Antibody Fv design against an ABM domain-containing protein

An arginine, long and positively charged, sat on a strand just before a helix in the site studied on this target, an ABM domain-containing protein from Chloroflexota. All structures and outcomes described here were computed, not measured.

Target sequence: MIARIWRGILRVNVSEDYLRHLGESVIPAYRAAEGNQSIHILLDAQGEFVTILLLSFWESRAALEAFRDPHKLASEAATVYEVAAAEKAAGA

Starting antibody Fv: VH: EVKLQESGPGLVAPSQSLSITCTVSGFSLTSYNVNWVRQPPGKGLEWLGMIQTGGTTYYNSALKSRLSISKDNSKSQVFLKMNSLQTDDTARYYCARMPKSYNDGAISYWGQGTSVTVSS VL: DIELTQSPASLAVSLGQRATISCRASKSVEVGEFALLFWYQQKPGQPPKLLIYLGSNRASGVPDRFWGSGSGTDFTLNIHPVEEEDAATYYCQHISDTPYTFGAGTKLEIK

The predicted pose of the binder on its target:
């Protein structure tokens, strides 16, 4: 399993509009991609700025490399990791 | 296509007020922040201020008492007003669009600017 | 206000050599891991053109001979090799806090 982390920064006043765009256009493309396991949007407010972390999990490097990110998030702002361990709490 | 076009009076007498209109196309003023920048002849760039999507404004500290920025979202226009003009306010005045995400750059869409001369 | 001091105010560089332009901020221009510092090129009669964003990233269409480096308060724009078309004035700007101050500019001439 492969994780991809993309980091970005924007002003707080445009963050709600940007997040709506991500939810309406970007997230569905990730979820429809073959081999995508999940995608998460994480936020950290820093004064008048918001940093965004897009965390996605993929079956393999091949699946990730085949994905054509429609948002074209800058590749130098993204890092790819092998997942060494993953555990989730059991659902009810 | 993203475009910004400044329109101003050209020549203004000292002590009068300056009004410049920035007309934008290819994007919505409800989605992007807009900056004003000026440049006196043969001199450097000076940031004047910004209007955010919701209408909040920020100004150059030295000019704040004389500046006003406003907009009309429905007309796709941003307005710059400066009071009490002096000859050293002679400059080319630009409007420019900020990106949403700074991973896509910073001010990369500029108008051509409009020249304003303050002279009797 | 954060002041940006550019040096030198002007320089003359031979074709094919390196031009190095400094921008020093009176206070850190970083937010999180991001340097909110930008470089522009301006030729006479034209609006400024973005060259470098977030300290070190080239804007679309900018040749590899331009690169930015630095962090915190000290930033550098490098041009190597210098070509005839690089004769221009170069400005740094920060957007870490308002006002979004520009440096005073550095004029590059080709000798």
């Amino acid at each position: 399993m492969i994780a991809r982390i993309w980091r970005g920064i924007l002003r707080v006043n445009v963050s709600e509009d940007y997040l709506r765009h991500l939810g309406e256009s970007v997230i569905p493309a990730y979820r429809a991609a073959e081999g995508n396991q999940s995608i998460h949007i994480l936020l950290d407010a820093q004064g008048e700025f918001v940093t965004i972390l897009l965390l996605s999990f993929w079956e393999s490097r091949a699946a990730l490399e085949a994905f054509r990110d429609p948002h074209k998030l800058a590749s130098e702002a993204a890092t790819v990791y092998e997942v060494a361990a993953a555990e989730k709490a059991a659902g009810a | 296509e993203v475009k910004l076009q400044e329109s101003g009076p050209g020549l203004v007498a000292p002590s009068q007020s300056l009004s410049i209109t920035c007309t934008v196309s290819g994007f919505s003023l409800t989605s992007y922040n807009v900056n004003w920048v000026r440049q006196p002849p043969g001199k450097g760039l000076e940031w004047l201020g910004m209007i955010q999507t919701g209408g909040t404004t920020y100004y150059n500290s030295a000019l704040k008492s004389r500046l006003s920025i406003s907009k009309d979202n429905s007309k796709s226009q941003v307005f710059l007003k400066m009071n009490s003009l002096q000859t050293d306010d002679t400059a080319r005045y630009y409007c420019a669009r900020m990106p949403k995400s700074y991973n896509d750059g910073a001010i990369s869409y500029w108008g051509q600017g409009t020249s304003v001369t303050v002279s009797s | 206000d954060i002041e940006l001091t550019q040096s030198p105010a002007s320089l003359a560089v031979s074709l094919g050599q390196r031009a190095t332009i400094s921008c020093r901020a009176s206070k850190s221009v970083e937010v999180g891991e991001f340097a909110l510092l930008f470089w522009y090129q301006q030729k006479p009669g034209q609006p400024p053109k973005l060259l470098i964003y977030l300290g070190s990233n080239r804007a679309s269409g900018v040749p590899d001979r331009f690169w930015g480096s630095g962090s915190g308060t000290d930033f550098t724009l490098n041009i190597h090799p210098v070509e005839e078309e690089d004769a221009a004035t170069y400005y740094c700007q920060h957007i870490s806090d308002t006002p979004y101050t520009f440096g005073a500019g550095t004029k590059l001439e080709i000798k």

Numbering runs sequentially along each chain and follows no antibody scheme. Binder residues carry VH or VL, and residues without a chain label belong to the target.

The arginine was R11, and in the starting design it hydrogen-bonded to VL Y100. CDR-H3 lay along the same strand and reached V14, D17 and Y18, while VH N33, VH Q52 and VH T53 hydrogen-bonded to N13. CDR-L1 covered I9, F49 and their neighbors, with a salt bridge to R7. This design served as the first lead.

The first candidate combined VL L36F and VL I95V. VL L36 in CDR-L1 had rested against I9 and F49, while VL I95 in CDR-L3 only grazed F49. Honestly, the double mutant looked like a step backward in predicted binding, and it was dropped. No reliable pose emerged, so its contacts were unknown. A phenyl ring may have been too bulky for the leucine's place, but the two edits could not be separated.

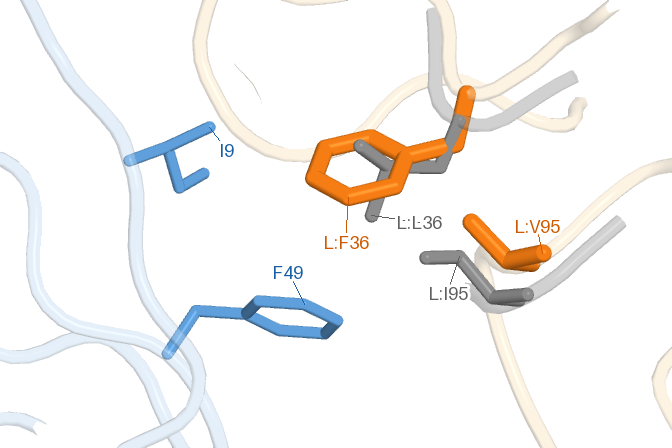
VL L36F and VL I95V beside I9 and F49, with old side chains in gray, new ones in orange and target residues in blue. Each close-up shows one of several predicted models, with close polar atoms joined by dashes; a bond that most other predictions lack is treated as absent in the text.

Next came VL E33D and VL F34R, both in CDR-L1. The glutamate had formed the salt bridge to R7, and the phenylalanine had covered R7, G8, I9 and T51. The prediction for this pair against the target was strongly unfavorable, and the current lead stood. The complex could not be modelled with confidence. Plausibly, the arginine removed a flat nonpolar surface and brought positive charge near R7, while the shorter acid had less reach.

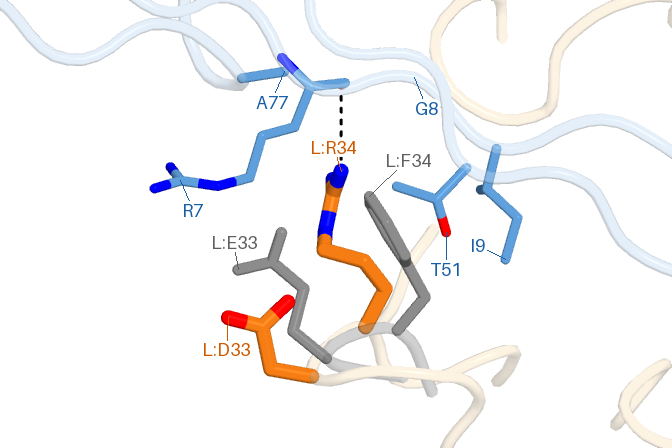
VL F34R and VL E33D with R7, G8, I9, T51 and A77.

VH N33D was paired with VH A106D. VH N33 in CDR-H1 had hydrogen-bonded to N13, and VH A106 in CDR-H3 had no lasting target contact. With these edits applied, contact with the target was expected to strengthen, and the candidate became the current lead. VH D33 kept the N13 bond and lay against R11 in a new salt bridge. VH M98 also met R11, and VH Y102 and the VH P99 backbone hydrogen-bonded to it. In exchange, VL Y100 lost its R11 bond and VH Y102 left L10 and F49. Charge pairing was the likeliest benefit, although VH D106, still off the target, may have helped indirectly.

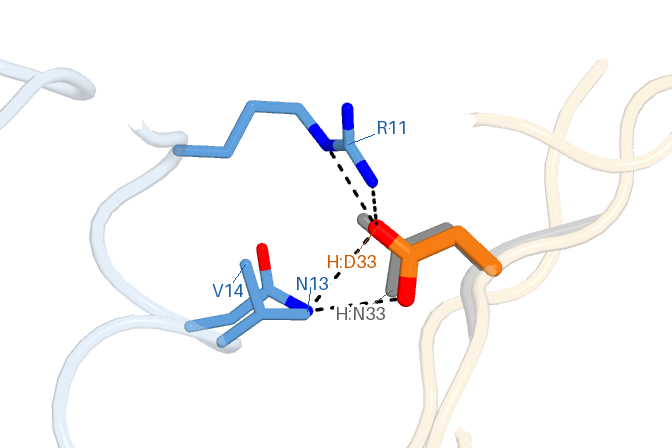
VH N33D with R11, N13 and V14.

VL F34Y and VL Y100F added a hydroxyl to one ring and removed it from another. VL F34 had lain over R7, G8, I9 and T51, while VL Y100 in CDR-L3 now only brushed R11. If the binder took on both edits, its engagement with the target was predicted to be badly impaired, so neither was kept. There was no dependable pose to inspect. Burying a hydroxyl at VL position 34 could have been costly, but the other edit remained a possible cause.

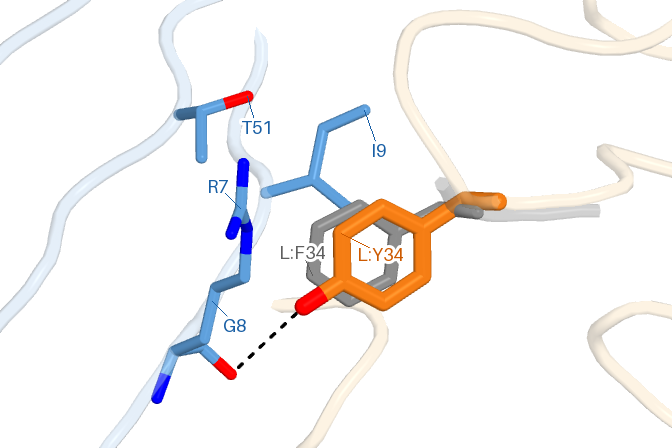
VL F34Y with R7, G8, I9 and T51.

Another candidate carried VH Y102G and VL Y100V. VH Y102 in CDR-H3 had paired its backbone with that of I9, leaned on I9 and R11, and hydrogen-bonded to R11, which VL Y100 scarcely reached. The model said these edits weakened the interface, and they were set aside. VH G102 hardly met I9, and VL V100 stayed marginal. Despite new contacts elsewhere to L10 and R11, VH D33 lost its salt bridge and VH M98 left R11. This suggested that the VH tyrosine had helped hold the arginine in position.

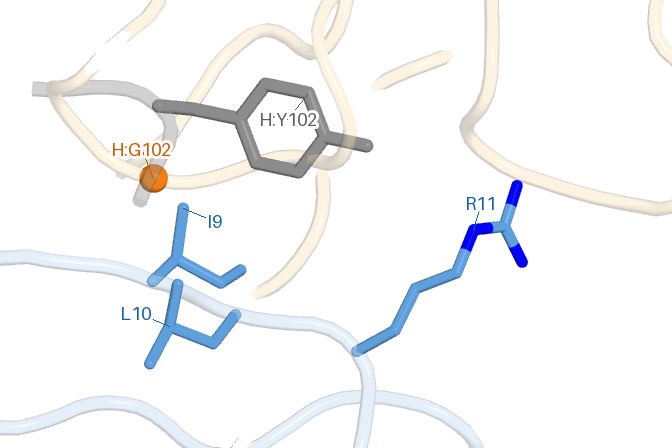
VH Y102G with I9, L10 and R11.

VH S101N came with VL I95F. The CDR-H3 serine had touched Y18, and the isoleucine had only skimmed F49. This mutant looked like an improvement in predicted binding, and it became the current lead. VH N101 sat against both W6 and Y18 and hydrogen-bonded to the I9 backbone. VH Y102 regained F49, while VH N103 withdrew from W6 and G8 and VH D33 lay less closely against R11. Because VL F95 remained peripheral, the longer reach of the asparagine's amide seemed the better explanation, though it was not tested alone.

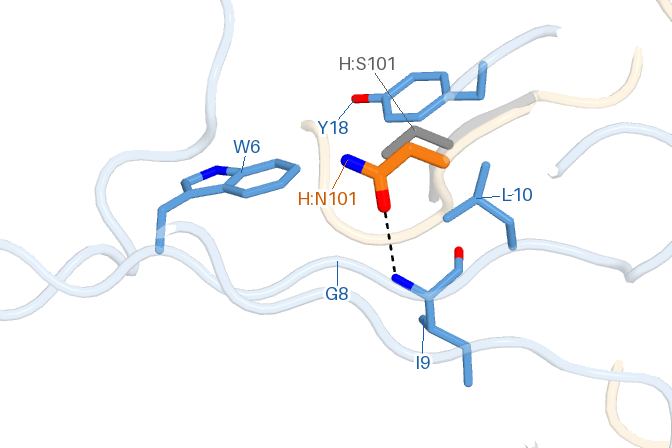
VH S101N with W6, G8, I9, L10 and Y18.

The following candidate joined VH D104F to VL Y100I. VH D104 in CDR-H3 had rested on L73, and VL Y100 had made only glancing contact with R11. The computed effect on target binding was unfavorable, and the current lead was retained. VH F104 still met only L73, and VL I100 had no stable contact. VL F95 moved against R11, but VH K100 lost Y18 and VH N101 lost its bond to I9. The new ring may have disturbed CDR-H3 without finding another partner.

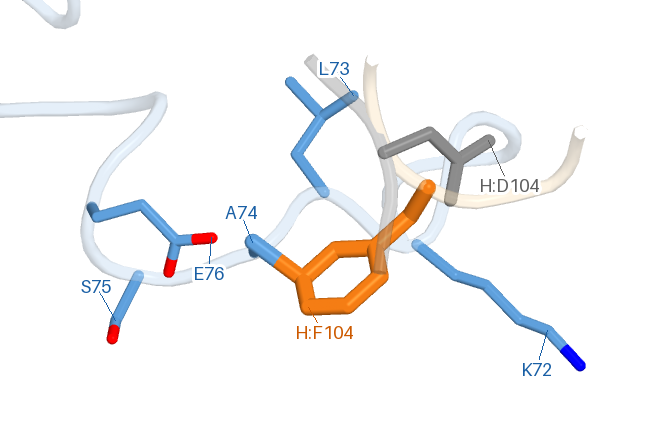
VH D104F with the target stretch from K72 to E76.

VH D33Q and VH Y102L changed two partners of R11. The aspartate had supplied a salt bridge there and a bond to N13, and the tyrosine had contacted I9, R11 and F49. When both were applied, contact with the target was expected to weaken sharply, and they were discarded. VH Q33 hydrogen-bonded to R11 and N13, while VH L102 kept F49 and the I9 backbone bond but not R11. VH Q52 lost its N13 bond, and VL D97 approached the similarly charged E48. A neutral amide and a leucine apparently could not replace the acid and ring around the arginine.

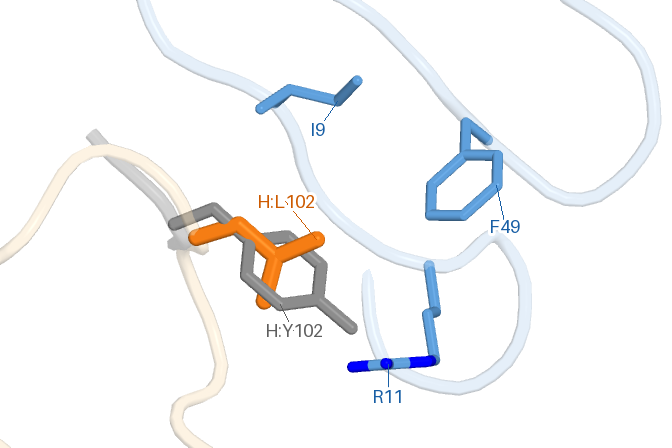
VH Y102L with I9, R11 and F49.

Within CDR-H3, VH M98D was tried with the reversion VH N101S. The methionine had lain against R11, and the asparagine had engaged W6, Y18 and the I9 backbone. With these edits, the binder's engagement was predicted to be impaired, so the current lead stayed. VH D98 found no steady partner, and VH S101 reached only Y18. VH N103 recovered W6, G8 and its I9 bond, but VH P99 lost R11 and VH K100 lost Y18. An acid near R11 thus did not guarantee a salt bridge, presumably because placement mattered too.

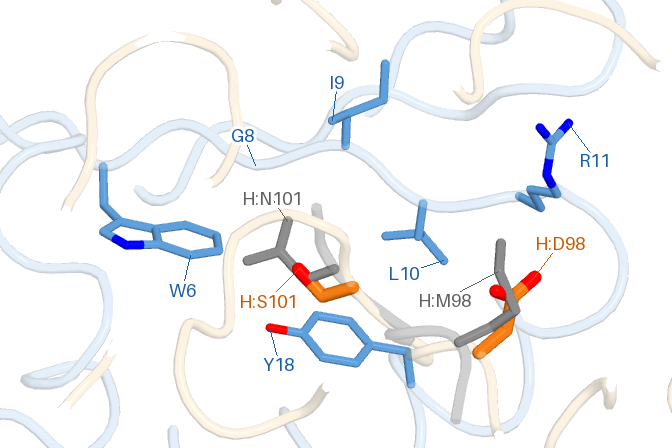
VH N101S and VH M98D with W6, G8, I9, L10, R11 and Y18.

VH Q52L and VH N103K replaced two amides. VH Q52 in CDR-H2 had touched and hydrogen-bonded to N13, and VH N103 in CDR-H3 had bonded to the R7 backbone. According to the model, the pair weakened the interface, and it was not carried forward. VH L52 still touched N13 and VH K103 lay along R7 and G8, but both hydrogen bonds disappeared, as did the one from VH P99 to R11. Simple packing probably did not repay the lost polar interactions.

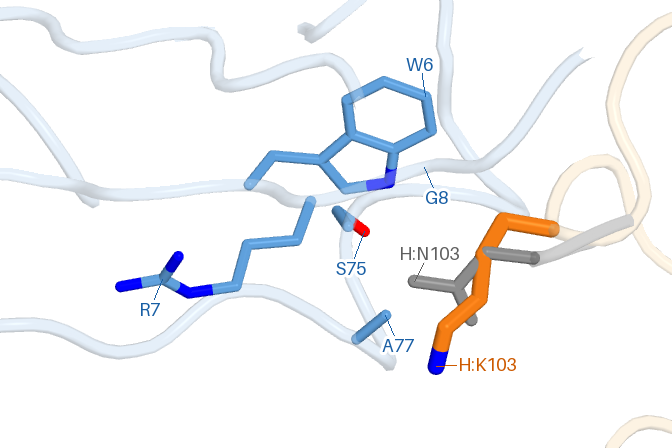
VH N103K with W6, R7, G8, S75 and A77.

VH Y102K was combined with VL Y53V. VH Y102 had contacted I9, R11 and F49, whereas the framework residue VL Y53 had no regular target contact. Honestly, this mutant looked like a large step backward in predicted binding, and it was dropped. VH K102 retained only the backbone bond to I9. The VH D33 salt bridge, the VH M98 contact with R11 and the VH Q52 bond to N13 were lost, though other contacts formed with L10, N13 and Y18. The lysine may have repelled R11, and a structural cost from the framework edit was also possible.

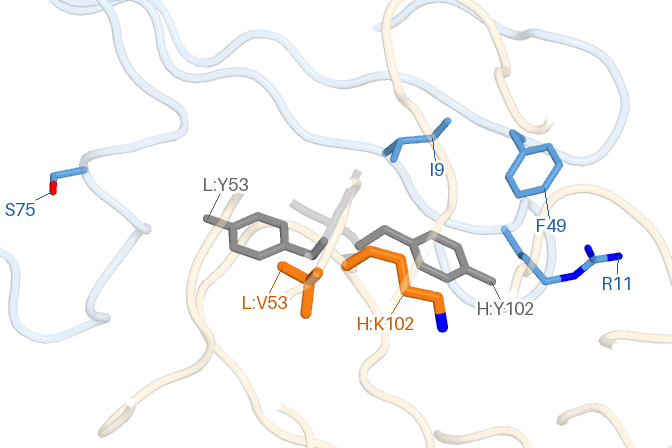
VH Y102K and VL Y53V with I9, R11, F49 and S75.

VH Q52E was tried with the reversion VL F95I. The glutamine had touched and hydrogen-bonded to N13, and the phenylalanine had only grazed F49. The prediction for this pair against the target was favorable, and the candidate became the current lead. VH E52 stayed against N13 but traded that hydrogen bond for a salt bridge to R11, and VL I95 settled onto F49. VL Y100 regained its R11 bond and VH N101 reached L10, while VH M98 and VH P99 left R11 and the VH Y102 ring left I9. Either a second acid at R11 or a better fit at F49 could have supplied the gain.

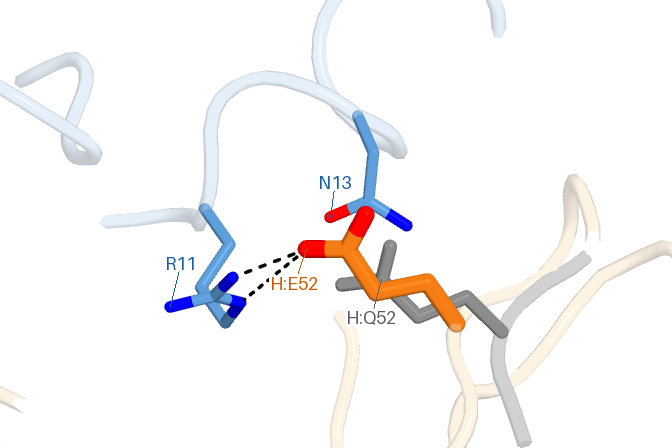
VH Q52E with R11 and N13.

A further candidate carried VH K100W and VL S96I. The CDR-H3 lysine had stretched across V14 and Y18, and the CDR-L3 serine had scarcely reached F49. With both edits applied, contact with the target was expected to weaken greatly, and neither was adopted. VH W100 left V14 and Y18 and merely brushed I9, L10 and R11, while VL I96 gained nothing at F49. The rigid indole probably could not follow the helix surface as a flexible chain had.

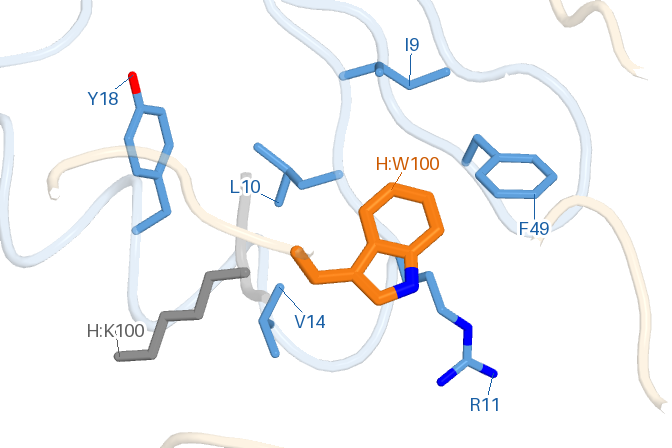
VH K100W with I9, L10, R11, V14, Y18 and F49.

VH K100R was paired with VL E33G. The lysine had rested on V14 and Y18, and the glutamate had held its salt bridge to R7. If the binder took on this pair, its engagement was predicted to be impaired, so the current lead remained. VH R100 kept both contacts and added a salt bridge to D17, but VL G33 hardly reached R7. New hydrogen bonds formed to Y18 and R7, and VH N103 lost a contact with A77. Losing the R7 salt bridge seemed the likelier cause, leaving the value of VH K100R alone unresolved.

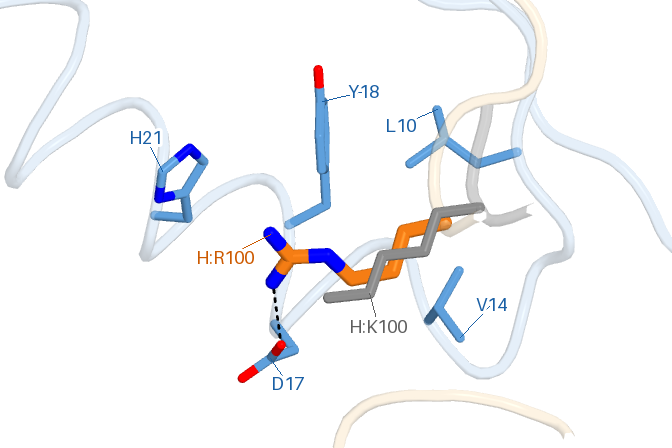
VH K100R with L10, V14, D17, Y18 and H21.

VH E52W came with VL L54I. The glutamate had paired with R11 and touched N13, and the CDR-L2 leucine had rested on I9. The model said these edits weakened the interface severely, and they were rejected. VH W52 kept N13 without the salt bridge, and VL I54 only skimmed I9. R11 gained contacts with VH D33, VH P99 and VH Y102 but lost VL Y100. The missing charge and looser packing on I9 may both have contributed.

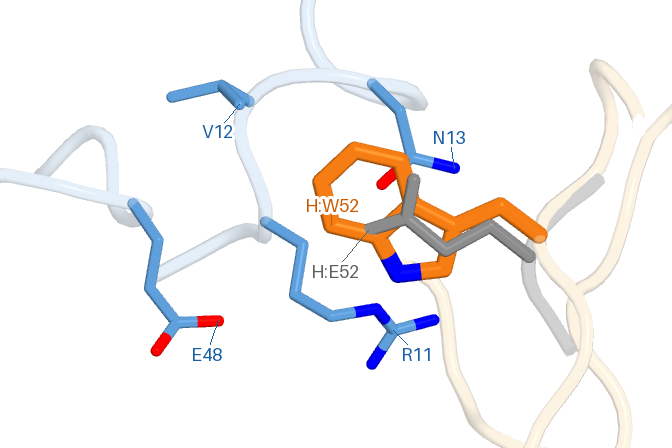
VH E52W with R11, V12, N13 and E48.

The best design overall was the candidate that introduced VH Q52E and restored VL I95. It differed from the start by VH N33D, VH Q52E, VH S101N and VH A106D, with VL back at its original sequence. Its predicted binding was far better than that of the start, and its interface was modelled with confidence.

Final design: VH: EVKLQESGPGLVAPSQSLSITCTVSGFSLTSYDVNWVRQPPGKGLEWLGMIETGGTTYYNSALKSRLSISKDNSKSQVFLKMNSLQTDDTARYYCARMPKNYNDGDISYWGQGTSVTVSS VL: DIELTQSPASLAVSLGQRATISCRASKSVEVGEFALLFWYQQKPGQPPKLLIYLGSNRASGVPDRFWGSGSGTDFTLNIHPVEEEDAATYYCQHISDTPYTFGAGTKLEIK

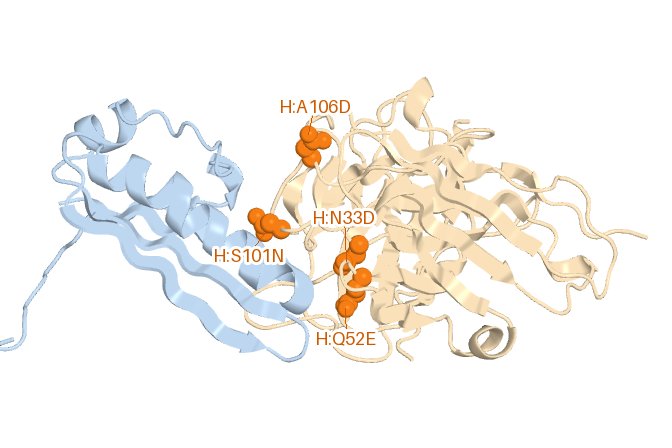
The whole final complex, with the target in pale blue, the binder in pale orange and side chains that differ from the start as orange spheres.

Since every candidate carried two edits, preferences at single positions remained inferences. The predictions favored acids at VH positions 33 and 52, placed to pair with R11 while staying against N13, supported by hydrogen bonds from VH T53 to N13 and VL Y100 to R11. Along the strand, they favored asparagines at VH positions 101 and 103 for bonding to the target backbone, with tyrosine between them, although that tyrosine's only steady contact in the final model was its backbone bond to I9. A long, flexible side chain at VH position 100 suited V14 and Y18.

On the VL side, the predictions favored keeping VL E33 opposite R7 and the nonpolar set of VL V31, VL F34, VL L36, VL L54 and VL I95 over I9 and F49. They disfavored candidates that removed the acids facing either arginine, replaced VH Y102 or VL F34, gave up hydrogen bonds to the strand backbone, or put tryptophan at VH position 52 or 100.